Engineer: The surface to cover is a largely hydrophobic, helical face of a relaxosome component from the Pseudomonas syringae group. The binder is a 94-residue minibinder.

Target sequence: MKNADTSGKKVHIIRFRLTQDEMAQFDDMIKRAGCSVSDFFRKLILNQLPVFREFTGFKRRIVFIVNKAGNNISQLAYIAKAASDRGIITDSVRDKWYETLMVIESILLAGIDHAD

Starting binder: SEKIKYLKEEIKEHFKKYKENMKELGVDVEEVLEDYGFDEEELENLKVDISEEELREMVKSAFKEGSDDAVLKAFYILNLYAVSKTVALLEEEE

Computed backbone of the complex, before any changes:
């Protein structure tokens, strides 16, 4: 078949089989890609990788920065627990304190999750 | 009560150490305050006026931009908000 007039059309079918273990290596990647199985392997064959590597590195960079900057939320949680154990604050105040910290953690995680 | 006042001072000292750590990572604290419109008194009293919704959008926007500067500034403000809400909670119990 001559492809001169069909440039950009998918006119060739390549068939192959993978074992279950071979396919399992890619299941998580394909799900994260949000593309079809065919699109994933076509990009792999054409060496058009990997938006995922750059995306993963970006999220890891954000996590690295957050870890390097310290964990103020965790330290506030320790202070709340210690104050509760010593009877300085009631269980009700401690629970409100933890609820506030959980909201703040949810904001951080949402930001990380939406980082593209 | 006297114990709650001591607890608030402990939290303020904890945040002071956190602020120094962020400065060592390259955060210009004065620039953050100017960029977000906080004054010196708000920082000193740890009483910033940011809504949860505003904070969510700020963190989301900074992390999408993704520069080290934007991420560090957003993380600093997130932690300042945490301390501010904690101090406000303890003041309600006084």

How do they meet?

Analyst: Binder helices 1, 4 and 5 lie against the target, mainly from R61 to A83 and from V93 to H114. Every structure and outcome here is a computed prediction, untested by experiment.

Engineer: The first variant is D68->S in binder helix 5. The aspartate forms a salt bridge with target R61 and rests on I65. What happens?

Analyst: Predicted affinity decreases sharply, and no reliable pose emerges. Serine may be too short to engage either partner. The starting design remains the running best.

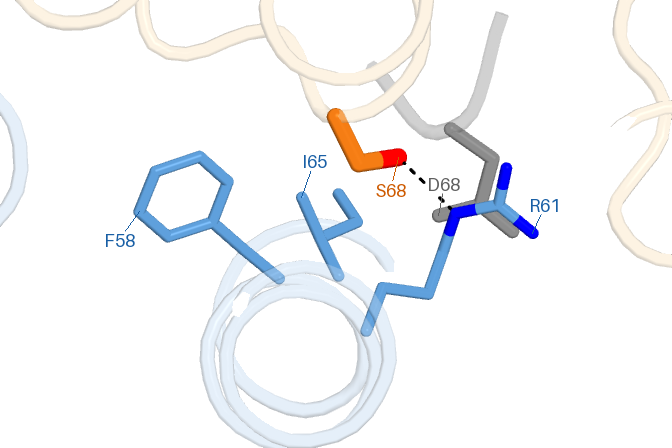
D68->S near target F58, R61 and I65, with the old side chain gray, the new one orange and target residues blue. Throughout, dashed lines are the polar contacts of just the one model drawn; the text follows the consensus of the predictions, so the two can differ.

Engineer: What about E52->S with L78->Q? E52, in helix 4, touches target V103, and L78, in helix 5, sits against I104, I107 and L108.

Analyst: That is far inferior by the score, with no dependable pose, and is dropped. A polar amide probably suits that hydrophobic patch poorly, though either mutation could be responsible.

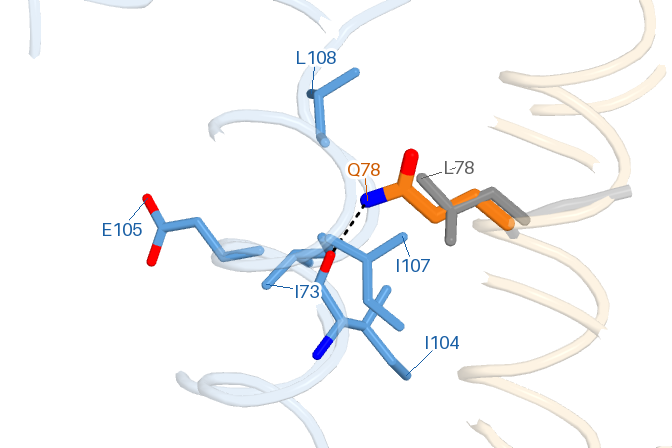
L78->Q beside target I104, I107 and L108.

Engineer: Next is T86->I in helix 5. The threonine touches target W97 and hydrogen-bonds to it.

Analyst: Predicted affinity increases, making this the running best. I86 contacts target L76 as well as W97, and binder H14 gains packing against N72 and L76. The added nonpolar contact seems to outweigh the lost hydrogen bond.

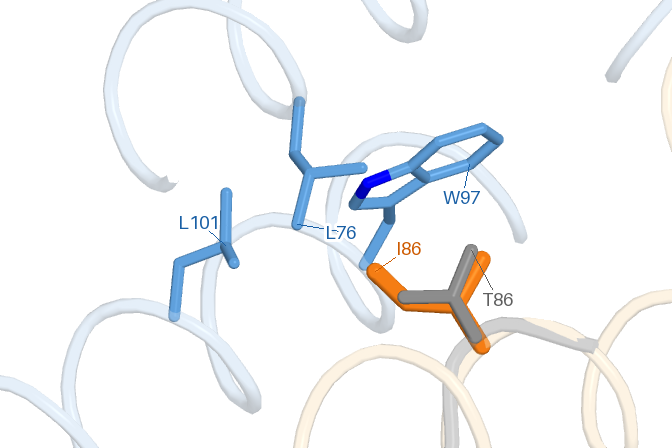
T86->I among target L76, W97 and L101.

Engineer: And K5->E, K60->S and I86->M? K5, in helix 1, has no consistent partner, K60, in helix 4, leans on target H114, and I86 spans L76 and W97.

Analyst: Predicted affinity falls steeply, so none is kept. M86 retains both partners and E5 has none, but S60 lets go of H114. Binder I11, F63 and L89 each lose a contact too, suggesting a wider loosening that cannot be assigned to one mutation.

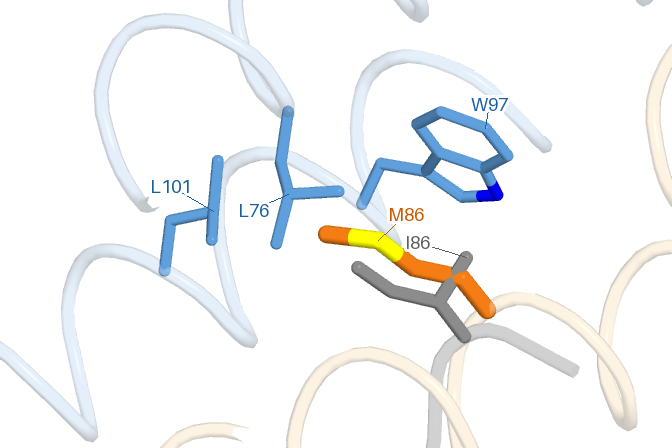
I86->M with target L76, W97 and L101.

Engineer: Suppose I86->V comes with F63->M and L78->E. F63, in helix 4, covers target L108, G111 and I112, while L78 and I86 sit as before.

Analyst: The variant is greatly inferior by the score and is discarded. M63 shifts to target I62, G111 and A115, and V86 misses L76. E78 hydrogen-bonds to the backbone of L108 but loses I107 and brings a charge into a nonpolar patch. Any of these could contribute.

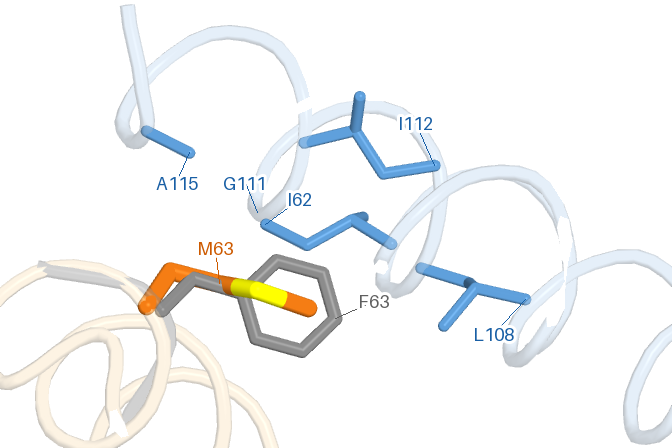
F63->M near target I62, L108, G111, I112 and A115.

Engineer: Now take Y18->Q and F75->Y. Y18, in helix 1, lies against target N72, and F75, in helix 5, against V66, A69 and L108.

Analyst: This pair is superior by the score and joins I86 in the running best. Q18 only grazes N72, while Y75 contacts K68 and A69. The hydroxyl may favor that more polar spot, but the contacts offer no clear explanation, and the two mutations are not separated.

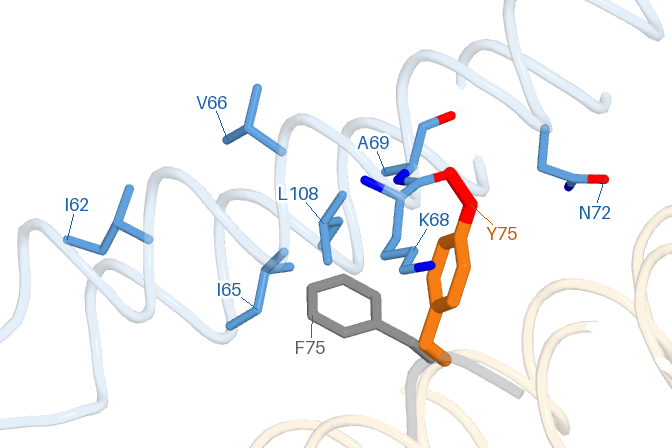
F75->Y with target V66, K68, A69, N72 and L108.

Engineer: How does L89->P fare? That leucine, late in helix 5, touches target V93, K96 and W97.

Analyst: There is a large decrease in predicted affinity, so leucine stays. P89 keeps V93 and K96 but loses W97. Proline also lacks a backbone NH, so it probably disturbs the helix.

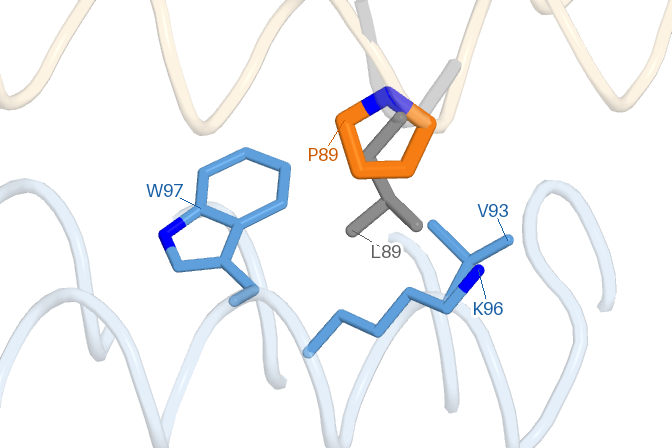
L89->P beside target V93, K96 and W97.

Engineer: What of L78->M, where the leucine meets target I104, I107 and L108?

Analyst: The score is about level, and the running best stands. M78 holds only L108, while binder L25 picks up target F64. Staying hydrophobic may be what makes the swap tolerable.

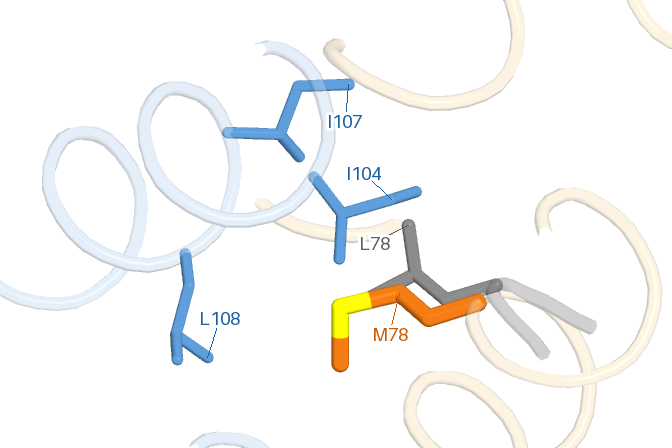
L78->M against target I104, I107 and L108.

Engineer: Then come D68->F, V71->L and Y75->D, all in helix 5. By now D68 hardly reaches target R61, V71 touches I65, and Y75 rests on K68 and A69.

Analyst: Predicted affinity increases, and all three enter the running best. F68 lies against target R61 and F64, and L71 reaches R61, I62 and I65. D75 forms a salt bridge with K68 and hydrogen-bonds to N72 and the A69 backbone. Binder Q18 also bonds to K68, though H14 loses its bond to N72. Fuller packing beside a polar network is a plausible cause, with the credit shared.

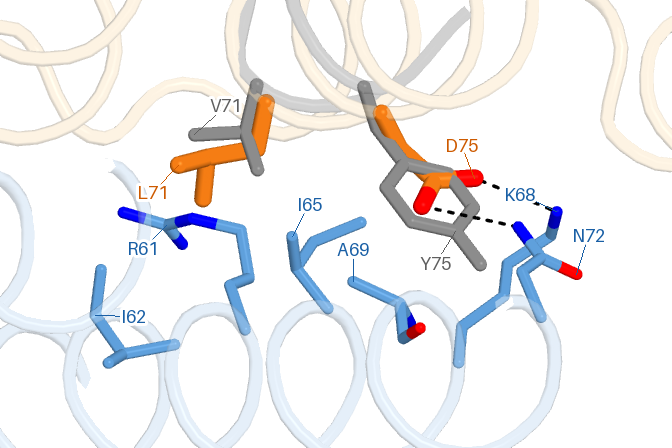
Y75->D and V71->L with target R61, I62, I65, K68, A69 and N72.

Engineer: Consider L72->M with D75->L. L72, in helix 5, touches target I65, and D75 makes those bonds to K68, A69 and N72.

Analyst: The result is inferior by the score and is not kept. M72 still meets I65. L75 touches K68 and A69 but makes no polar bonds, and binder Q18 loses its bond to K68. The broken network is the likelier cause.

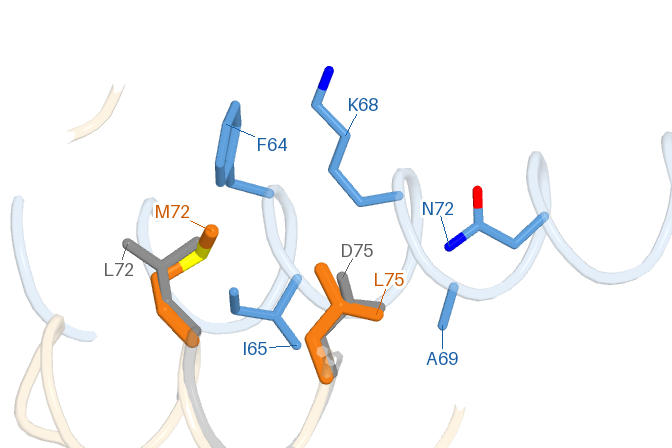
D75->L and L72->M near target I65, K68, A69 and N72.

Engineer: And D75->E with L89->H? D75 has the same bonds, and L89 currently lies on target K96 and W97.

Analyst: Predicted affinity is essentially unchanged, as is the running best. E75 preserves the K68 salt bridge and the N72 bond, suggesting either acid can serve. H89 gives up W97 but hydrogen-bonds to T100, and binder E92 pairs with K96, which may compensate.

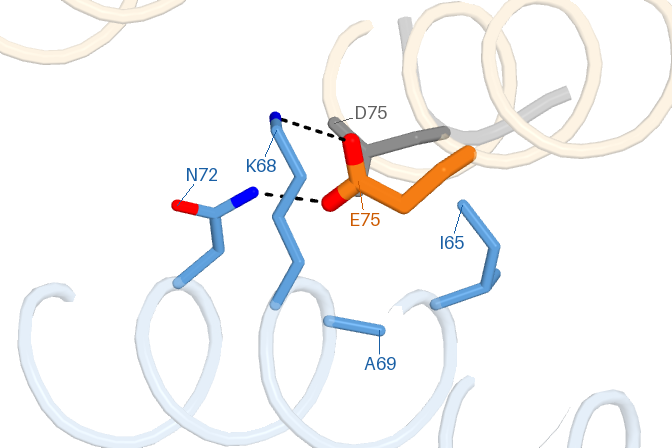
D75->E beside target I65, K68, A69 and N72.

Engineer: Another variant combines K64->H, N79->S and K85->M. K64, in helix 4, brushes target H114, while N79 and K85, in helix 5, touch N72 and T100 respectively.

Analyst: It roughly ties by the score and is not adopted. H64 and M85 keep the same contacts, and S79 hydrogen-bonds to N72. Binder H14 trades its bond with Q75 for one with N72, and Q18 loses K68, so gains and losses may cancel.

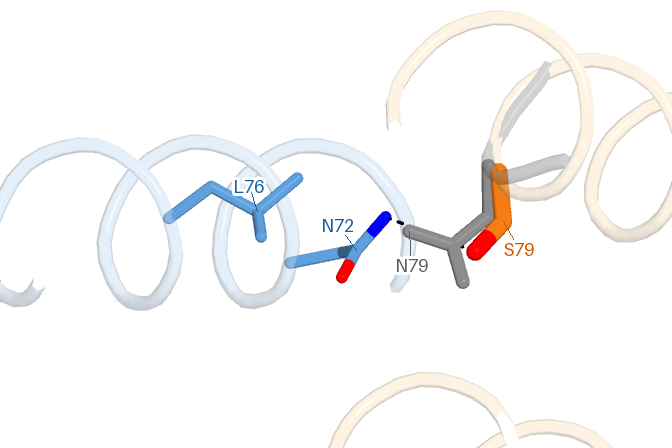
N79->S near target N72 and L76.

Engineer: What does L78->M do in the present background? The leucine again contacts target I104, I107 and L108.

Analyst: Predicted affinity holds about steady, and leucine remains. M78 touches I104 and L108, and binder M22 gains target K68. The patch appears to accept either nonpolar side chain.

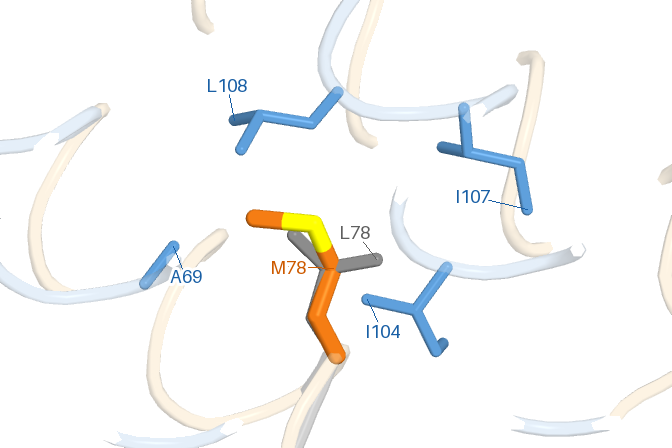
L78->M with target A69, I104, I107 and L108.

Engineer: Take E10->P, D75->S and I86->Q together. E10, in helix 1, touches target I79, D75 bonds to K68, A69 and N72, and I86 covers L76 and W97.

Analyst: Predicted affinity decreases heavily, no trustworthy pose is found, and the variant is set aside. Proline in a helix, a lost charge and an amide at a hydrophobic site are all plausible causes.

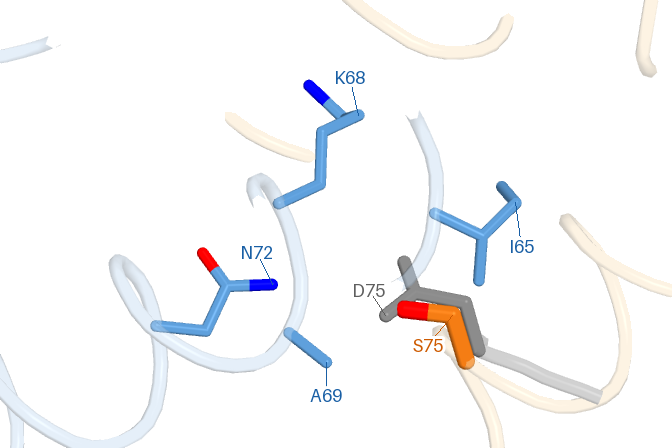
D75->S near target I65, K68, A69 and N72.

Engineer: How about E10->V with L72->A? The old residues touch target I79 and I65 respectively.

Analyst: The score hardly moves, so neither is carried forward. V10 keeps I79, while A72 scarcely reaches I65. Binder L71 also covers I65, which may make a large side chain at 72 dispensable.

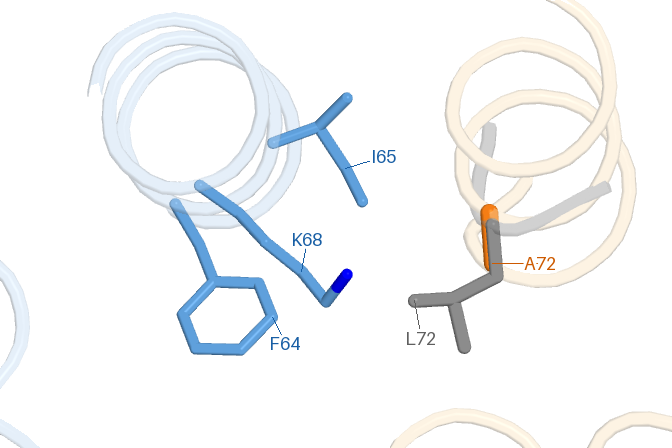
L72->A beside target F64, I65 and K68.

Engineer: Now K3->Q, E52->P and E93->S. K3, in helix 1, touches target I88, E52 touches V103, and E93, at the end of helix 5, touches V93.

Analyst: Predicted affinity stays much the same, and the running best is retained. Q3 keeps I88, P52 just brushes I107, S93 has little contact with V93, and binder A82 loses I104. These outlying positions seem to contribute little.

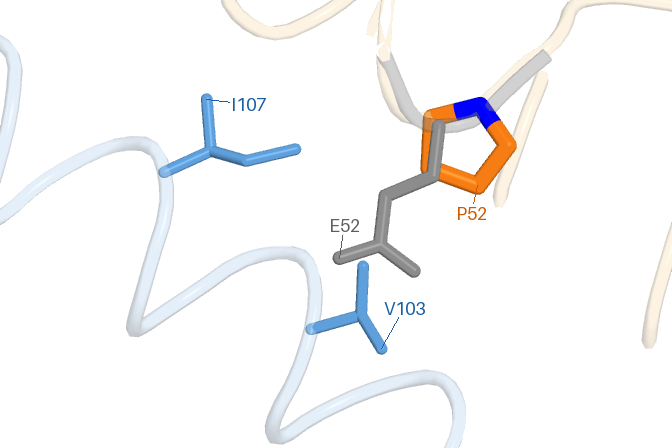
E52->P near target V103 and I107.

Engineer: And D75->F alone, replacing the aspartate bonded to target K68, A69 and N72 with the original residue?

Analyst: It is inferior by the score. F75 touches all three but bonds to none, and binder Q18 loses its bonds to K68 and N72. New bonds from binder H14 and N79 to N72 apparently do not compensate. As a lone mutation, this shows that aspartate is favored over phenylalanine in this background.

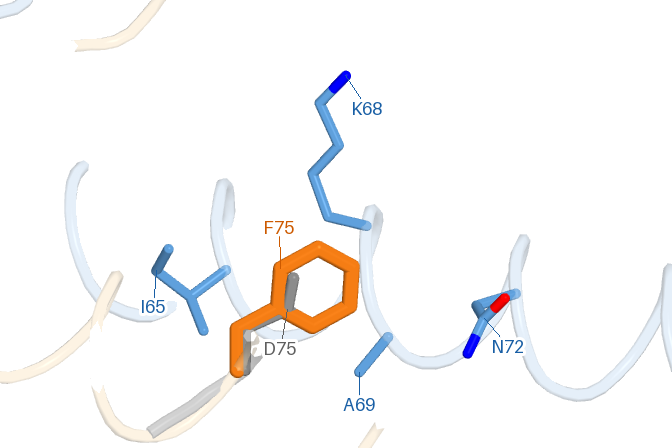
D75->F with target I65, K68, A69 and N72.

Engineer: Which design is best overall?

Analyst: The one carrying Y18->Q, D68->F, V71->L, F75->D and T86->I. It is far superior to the start by the score, and its interface is predicted with confidence.

Final binder: SEKIKYLKEEIKEHFKKQKENMKELGVDVEEVLEDYGFDEEELENLKVDISEEELREMVKSAFKEGSFDALLKADYILNLYAVSKIVALLEEEE

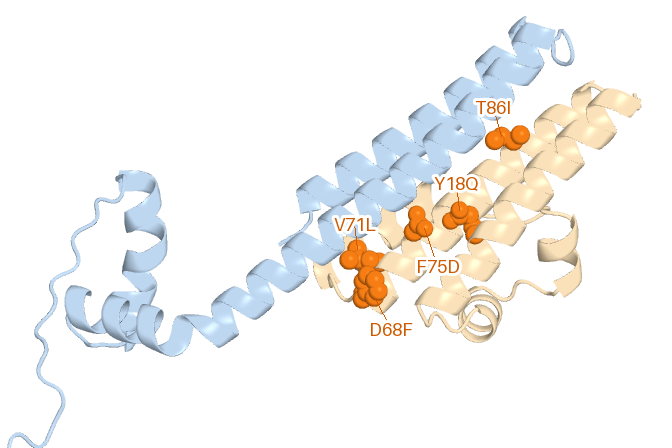
The final complex, target pale blue and binder pale orange, with side chains that differ from the start as orange spheres.

Engineer: So what does this target want from a binder?

Analyst: The predictions favor broad hydrophobic coverage around one polar site. That site, target K68 and N72, prefers an acid at binder 75, with Q18 bonding alongside. Isoleucine at binder 86 suits target L76 and W97, and leucine or methionine at 78 suits the patch around I104 and L108. F63 covers target I62, L108 and I112, while F68 and L71 cover R61 to I65, although their individual contributions are unresolved. Binder 3, 52, 72 and 93 look more forgiving.

The predictions argue against serine at binder 68, proline at 89, and trading the acid at 75 for a hydrophobic residue. Polar side chains at 78, and replacements for I86, also look risky, though that evidence comes only from combined mutations.